Fitting a nanobody to an anti-sigma factor antagonist

How do you grip a surface where oily side chains, charged groups and exposed backbone lie side by side? Covering the oily parts is usually favorable, but any polar group that loses its water along the way needs a new partner. That is the problem at this site on an anti-sigma factor antagonist from Actinomycetes.

The target sequence: MSPLNIVTQNTSTGPVLQIVGDLDYFTAPELRESASELTLRTGQLLVMDLAGLEFCDSSGINALLGVRSVARAHSADTALAAVPANLLRILRIAGLDHVFTFLPHA

The starting nanobody: QVQLQESGGGLVQAGGSLRLSCAASERTSSIRVVGWFRQAPGREREFLAQIYLKYNITYYAESVKDRTTISRDNAKNTVYLEMNNLNADDTGIYFCAADWGYALEGEDDFDYWGQGTQVTVSS

The predicted pose of the binder on its target:
């Protein structure tokens, strides 16, 4: 019944989290839990696929940073794919464009 | 400062292939993505392909993806563009471009550009 749906896939470069729906204060814990369950290895790239993202507020952005913290604990990098234009603008204004790698799509 | 130099252009027969090289200066460690563009006379610059160097992640324009390959060598200083089954519409100046990691397939997303290499496809 959650307005957030997360699908995990594995690729040759690392895991992909497909994040669909609303990412906010109420759903952010689901993303953090999904990230904590990933098997990450040194040098991998964890991609958060935002093509299906319908809403994201400051709690959602903090959750994305939380996933990055999980990746960094395993010496892995993070990328955001298919970031909605309004979110990308907010991330750039916040100086977070140096924190994530951005990809056109997953 | 990064400097990019394309090579491998010239005259190619229709139905043939091209293989272009983009060589970067000694300061390649700060470059995370390299892309290829082209521009026909009187037309706007068109994205063809890009590669994220660390992870070898590639993206292609839909119009050319079935006949185009972007790659890099193991030395990580040279990026290649290969395109097969050329026709007259492929004539133009081909540019490589580079950026620090968030280029989203648009020319406005790339900070460094080569001078370009002419490719002419003969009928």
């Amino acid at each position: 019944m959650s307005p957030l749906n997360i699908v995990t896939q594995n690729t040759s470069t690392g895991p992909v989290l497909q994040i669909v729906g609303d990412l906010d204060y109420f759903t952010a814990p689901e993303l953090r839990e999904s990230a904590s369950e990933l098997t990450l290895r040194t040098g991998q790239l964890l991609v958060m696929d935002l093509a299906g993202l319908e809403f994201c507020d400051s709690s959602g952005i903090n959750a994305l940073l939380g996933v990055r913290s999980v990746a960094r604990a395993h010496s892995a990098d993070t990328a955001l794919a298919a970031v909605p234009a309004n979110l990308l603008r907010i991330l750039r204004i916040a100086g977070l464009d140096h924190v994530f790698t951005f990809l056109p799509h997953a | 400062q990064v400097q990019l130099q394309e090579s491998g252009g010239g005259l190619v027969q229709a139905g043939g292939s091209l293989r272009l090289s983009c060589a970067a200066s000694e300061r390649t460690s700060s470059i995370r993505v390299v892309g290829w563009f082209r521009q026909a006379p009187g037309r706007e610059r068109e994205f063809l392909a890009q590669i994220y160097l660390k992870y070898n992640i590639t993206y292609y324009a839909e119009s050319v993806k079935d006949r185009t390959t972007i790659s890099r060598d193991n030395a990580k200083n040279t990026v290649y563009l290969e395109m097969n089954n050329l026709n007259a519409d492929d004539t133009g100046i081909y540019f490589c471009a580079a950026d620090w990691g968030y280029a989203l397939e648009g020319e406005d997303d790339f900070d460094y550009w080569g001078q370009g290499t002419q490719v002419t496809v003969s009928s």

Every structure and binding outcome here is a computed prediction, and none has been measured in the lab. Residues are numbered sequentially along each chain, without an antibody numbering scheme.

The starting nanobody engages the target with two loops. In CDR2, Y52 and Y59 lie along the target's stretch from T101 to H105, where a strand runs into a loop, and both hydrogen bond to its backbone. The binder's K54 forms a salt bridge with target D77, which Y55 also contacts. From CDR3, Y102 reaches the target's R92, D97 and F102, while binder L104 and E105 sit against target P104. Each step makes its changes to the running best, which at first is this starting design.

1. The first step makes W100R and A103P in CDR3, and the predicted effect is neutral. Neither original residue has a lasting contact with the target. The new arginine finds none either, and the proline only grazes target F102, while binder Y102 picks up a contact with target T101. In this pose the two positions seem to contribute little. The changes are not kept.

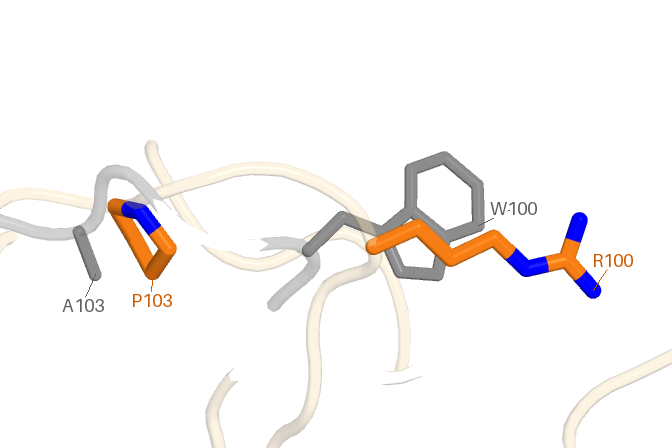
The changes A103P and W100R, with old side chains in gray and new ones in orange; target residues, blue in the close-ups, are too distant to appear here. Only one of the repeated predictions is pictured each time, with dashes for its possible hydrogen bonds; the description keeps to bonds found in a majority of the models.

2. Y59F in CDR2 and Y102P in CDR3 together also have a neutral predicted effect. Phenylalanine keeps the ring against target L103, P104 and H105 but has no hydroxyl to bond with the H105 backbone. Proline holds on to target D97 and F102 and gives up R92, and binder L104 trades target P104 for L88. The hydroxyl at 59 and the ring at 102 both look dispensable, and the running best is unchanged.

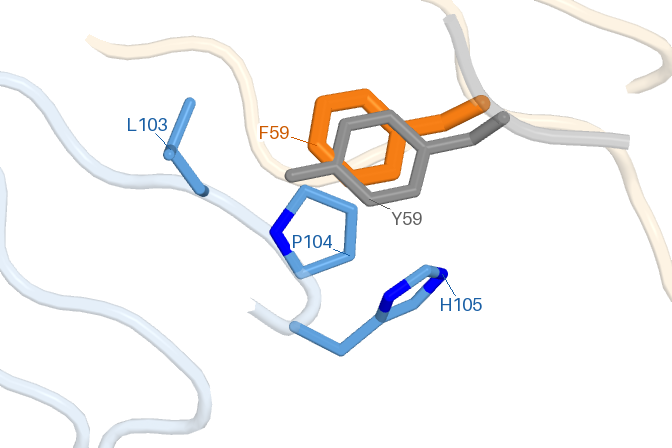
Y59F beside target L103, P104 and H105.

3. With Y55P and I57L, both in CDR2, the predicted effect is strongly negative. Binder Y55 normally rests on target L45 and hydrogen bonds to D77, whereas I57 only brushes target T13, L45 and L103. The variant cannot be placed reliably, so its contacts are unknown. Proline is the likelier culprit, since it cannot donate that hydrogen bond and restricts the backbone, but the leucine may contribute.

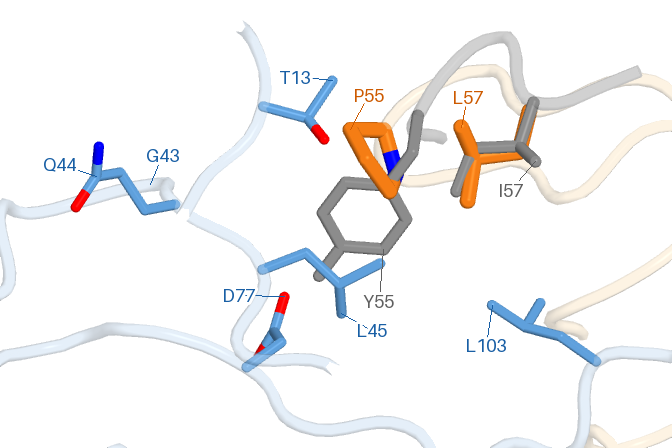
Y55P and I57L among target T13, L45, D77 and L103.

4. Next come Y102E and E105M in CDR3, for a predicted effect close to nil. The new glutamate touches target D97, putting like charges together, and loses the tyrosine's contacts with target R92 and F102. Methionine leans on target P104 just as E105 does in the running best. That such an awkward swap passes suggests again that binder Y102 adds little. Neither change is carried forward.

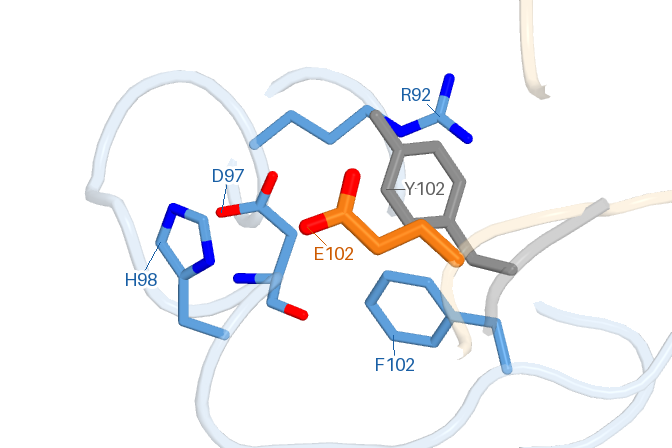
Y102E with target R92, D97, H98 and F102.

5. Pairing Y52A in CDR2 with Y102G in CDR3 has a negative predicted effect. No dependable pose emerges. Binder Y52 ordinarily spreads over target T101, L103 and P104 and hydrogen bonds to the backbone of target F102, and alanine is too small to do the same. Since position 102 has tolerated other residues, losing Y52 is the more plausible cause, though glycine could also loosen CDR3.

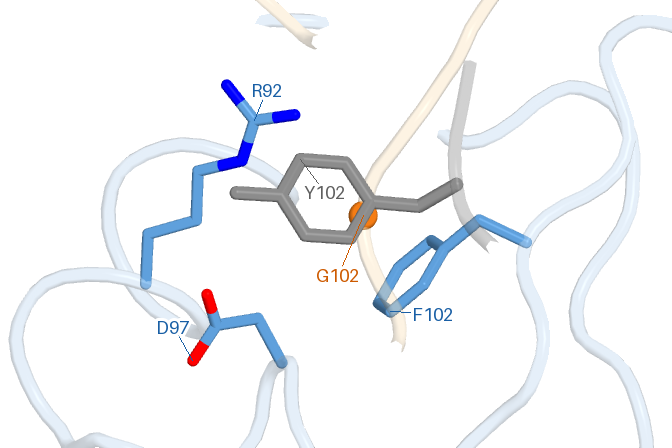
Y102G near target R92, D97 and F102.

6. The same positions now receive Y52K and Y102L, and the predicted effect is strongly negative. Again the binding geometry is uncertain. Leucine preserves some bulk at binder position 102, but lysine puts a flexible, charged chain where a flat ring covers the target's strand. Burying a charge beside target L103 and P104 would probably be costly.

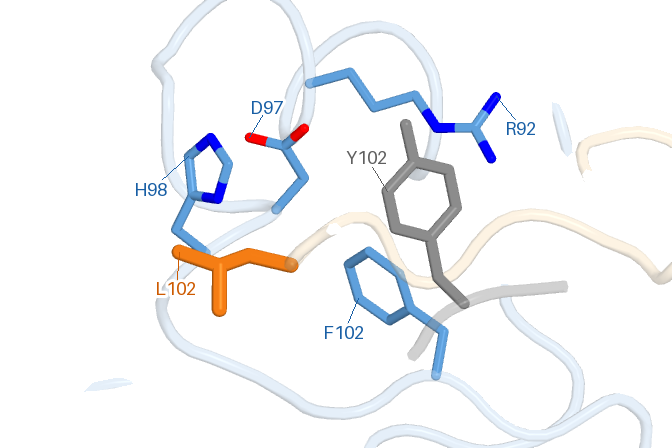
Y102L, overlaid on the earlier design's pose, with target R92, D97, H98 and F102.

7. For I57K in CDR2 with L104G in CDR3, the prediction is a large negative effect. The first change brings a charge close to the target's oily L45 and L103. The second removes a leucine that covers target F102, L103 and P104. Either could matter, and without a trustworthy pose this step cannot separate them.

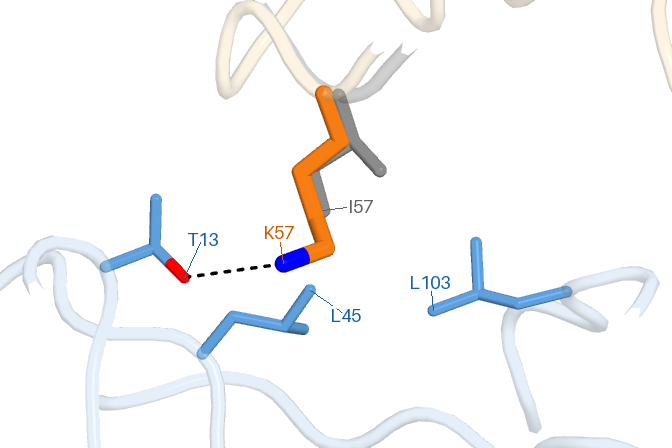
I57K next to target T13, L45 and L103.

8. Y59M in CDR2 and A103V in CDR3 prove strongly negative in predicted effect. The variant has no well-defined position on the target. Unlike the phenylalanine of step 2, methionine offers no flat ring to target L103, P104 and H105, which hints that the ring matters. The branched valine might also disturb CDR3, even though the alanine it replaces has no stable contact.

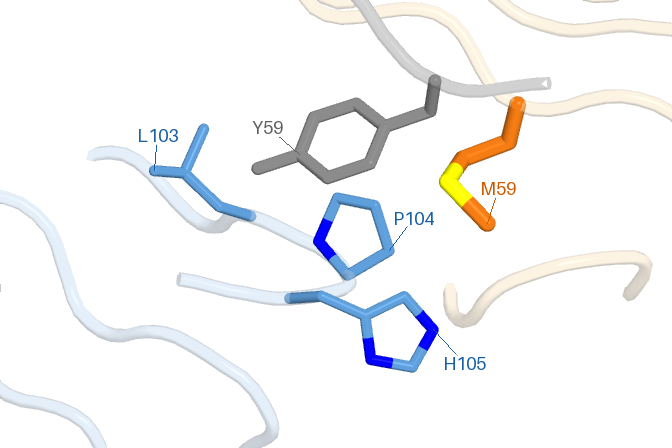
Y59M alongside target L103, P104 and H105.

9. This step combines Y55H in CDR2 with Y102A in CDR3, and the predicted effect is positive. Histidine keeps the hydrogen bond to target D77 and the contact with L45, and also touches target Q44. Alanine stays against target F102, while its backbone now hydrogen bonds to target R92. Binder L104 additionally reaches target L88. Smaller side chains may let the loops settle more comfortably, though neither change can be credited alone. Both are kept in the new running best.

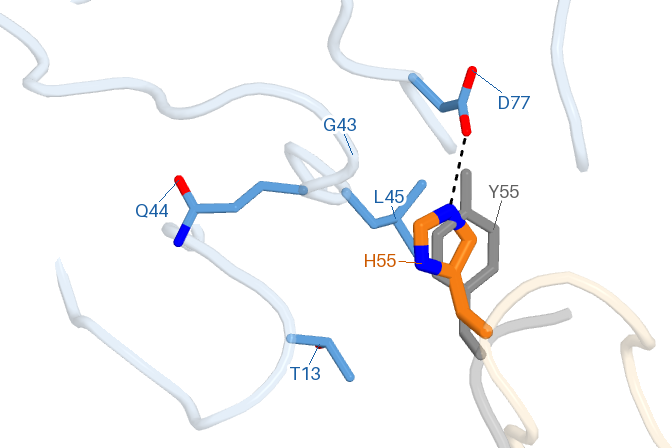
Y55H with target Q44, L45 and D77 nearby.

10. Adding G101S and L104G in CDR3 gives a strongly positive predicted effect. Binder position 101 gives up a backbone-to-backbone hydrogen bond with target F102, and the serine instead bonds to target R92 through both its side chain and its backbone. Binder A102 loses its own bond to that arginine. The new glycine only skims target P104, but binder A103 now settles onto target L88 and F102, which the leucine had covered.

    The loop appears to rearrange, perhaps with glycine supplying flexibility and serine an oxygen partner for the arginine. L104G also features in step 7, so its value evidently has to be judged with the residues around it. This design becomes the running best.

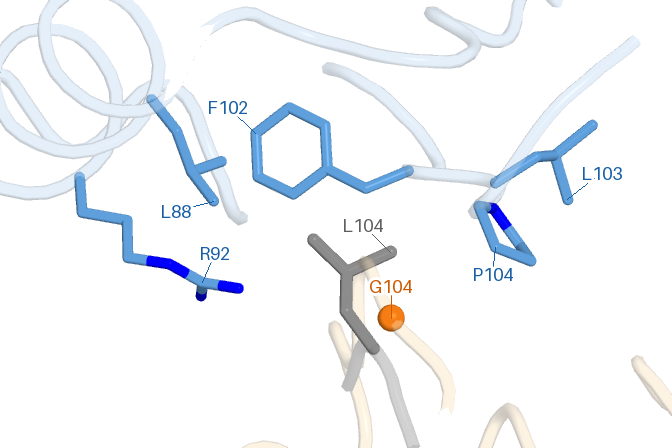
L104G amid target L88, R92, F102, L103 and P104.

11. The predicted effect of Y52M and I57L, both in CDR2, is strongly negative. Methionine touches target L45 and abandons the tyrosine's contacts with target T101, L103 and P104, along with its bond to the F102 backbone. Leucine retains target L103 and adds T13. Over in CDR3, S101 loses its hydrogen bonds to target R92, suggesting that Y52 helps position the wider interface. The running best stands.

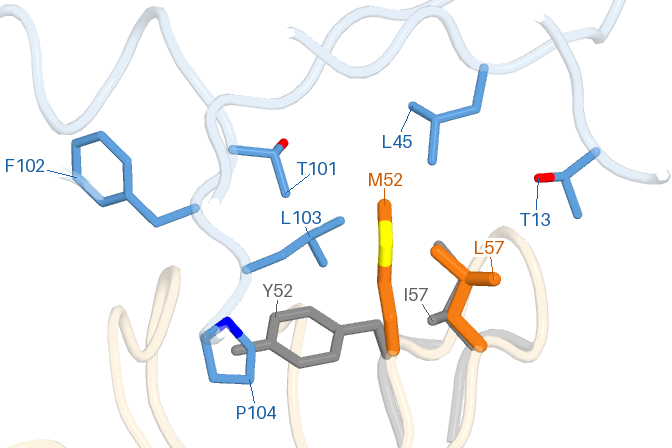
Y52M and I57L with target T13, L45 and the stretch from T101 to P104.

12. A103D and E105Y go into CDR3, with a strongly negative predicted effect. No pose is convincing, but the old contacts offer a reason. Binder A103 now sits on target L88 and F102, where an aspartate would have to shed water to face hydrocarbon. A bulky tyrosine beside target P104 may add to the trouble.

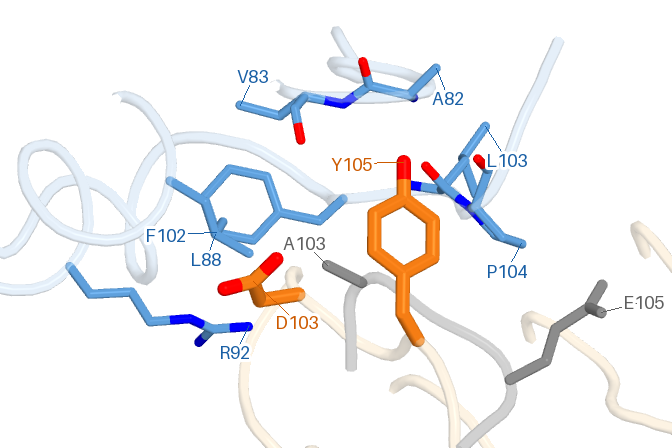
A103D and E105Y, laid onto the earlier design's pose, near target L88, R92, F102 and P104.

13. S101G and A102Y restore two of the starting CDR3 residues, and the predicted effect is sharply negative. Glycine returns to its backbone bond with target F102, and the serine's bonds to target R92 disappear. The tyrosine takes up target L88, while binder A103 loses that contact and binder E105 comes off target P104. Because G104 is still present, the gain in step 10 seems to depend on S101, a small residue at 102, or both.

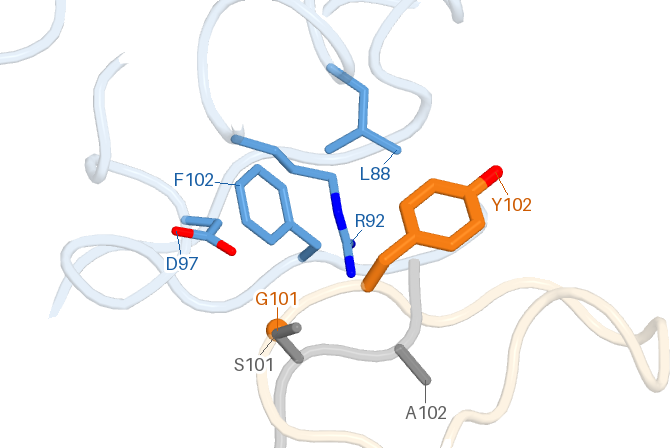
S101G and A102Y beside target L88, R92, D97 and F102.

14. Changing Y59L in CDR2 and S101I in CDR3 has a large negative predicted effect. The complex is too uncertain to read new contacts from. Isoleucine has no hydroxyl to offer target R92, and leucine, like the methionine of step 8, takes the aromatic ring away from target L103, P104 and H105. Either loss could account for the result.

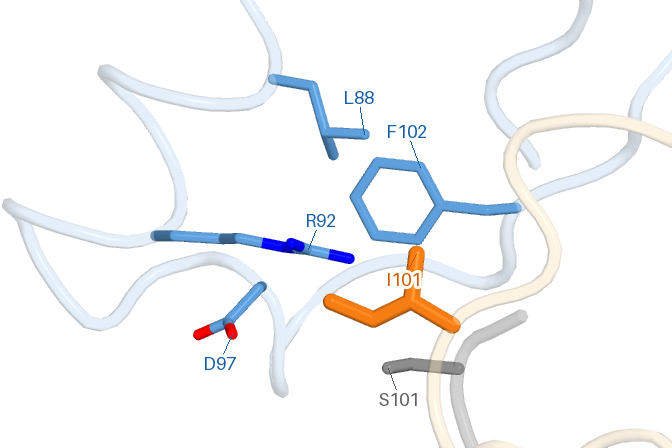
S101I with target L88, R92, D97 and F102.

15. A103D returns, this time with E105G, and the predicted effect is again strongly negative. Glycine removes the side chain that rests on target P104, and no reliable pose is found. The same outcome with two very different residues at binder position 105 points toward the aspartate, although it is never tested alone.

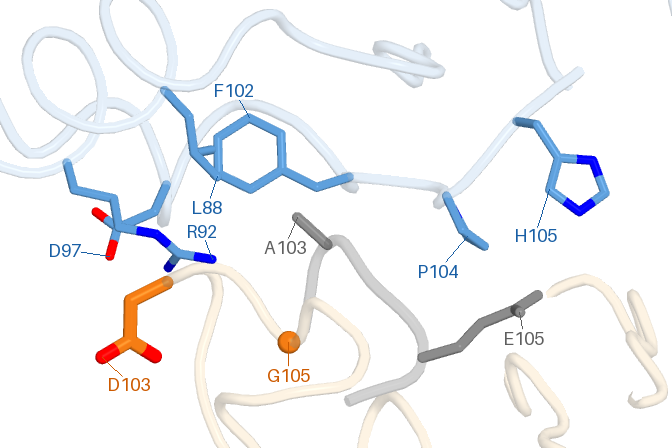
A103D and E105G, superimposed on the earlier design's pose, with target L88, R92, F102 and P104.

16. With S101W and A103M in CDR3, the predicted effect is heavily negative. In the running best, these small residues fit against target R92, L88 and F102. The variant has no clear placement, but crowding is a reasonable guess, as both replacements are much larger. Tryptophan also lacks the serine's ability to accept a side-chain hydrogen bond from arginine.

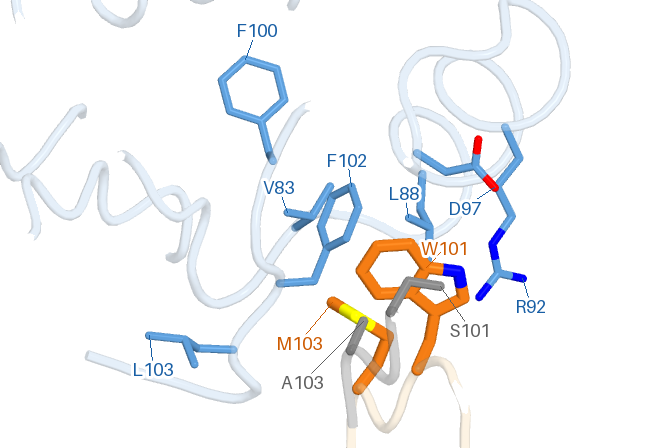
A103M and S101W among target V83, L88, R92, D97 and F102.

17. Y52S in CDR2 and G104T in CDR3 yield a strongly negative predicted effect. The model leaves the pose unresolved. Serine keeps a hydroxyl but lacks the tyrosine's reach and its broad contact with target T101, L103 and P104. Threonine may also resist a loop shape that glycine allows. Neither change is kept.

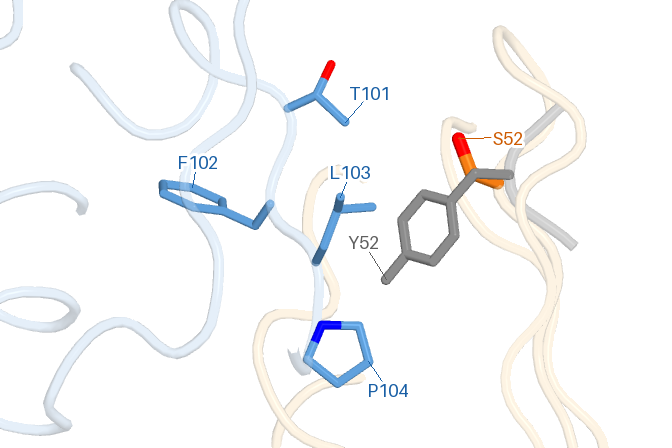
Y52S facing target T101, F102, L103 and P104.

The best design overall is the one from step 10. It carries Y55H, G101S, Y102A and L104G, and their combined predicted effect relative to the start is strongly positive.

Its sequence: QVQLQESGGGLVQAGGSLRLSCAASERTSSIRVVGWFRQAPGREREFLAQIYLKHNITYYAESVKDRTTISRDNAKNTVYLEMNNLNADDTGIYFCAADWSAAGEGEDDFDYWGQGTQVTVSS

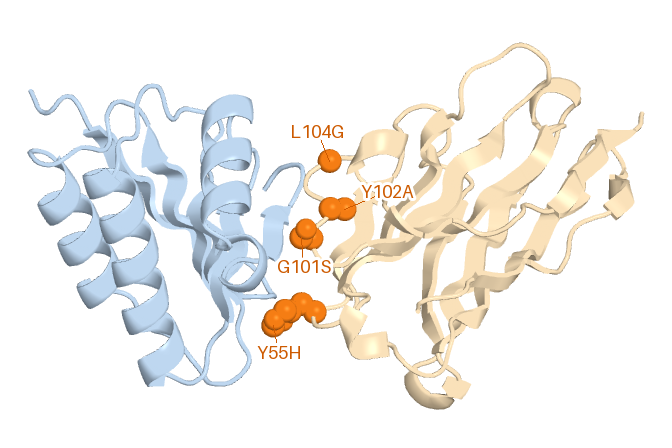
The whole final complex, with the target in pale blue, the binder in pale orange and the side chains that differ from the start as orange spheres.

So what does this target want from a binder? In CDR2, the predictions favor aromatic rings along the target's T101 to H105 stretch: tyrosine at binder position 52, and tyrosine or, judging from step 2, phenylalanine at 59. In the confidently modelled final complex, target D77 takes a salt bridge from binder K54 and a hydrogen bond from H55, while the nonpolar I57 rests on target L103.

In CDR3, the predictions favor a run of small residues: serine at 101 to bond with target R92, alanine at 102, alanine at 103 to cover target L88 and F102, and glycine at 104. On either side, binder W100 now lies against target D97 and H98, and binder E105 against target P104.

Because the changes all come in pairs, the warnings are inferences. The predictions disfavor losing the rings at binder positions 52 and 59, proline at 55, charges facing the oily patches at 57 and 103, and added bulk in the compact CDR3 once it has settled against the target.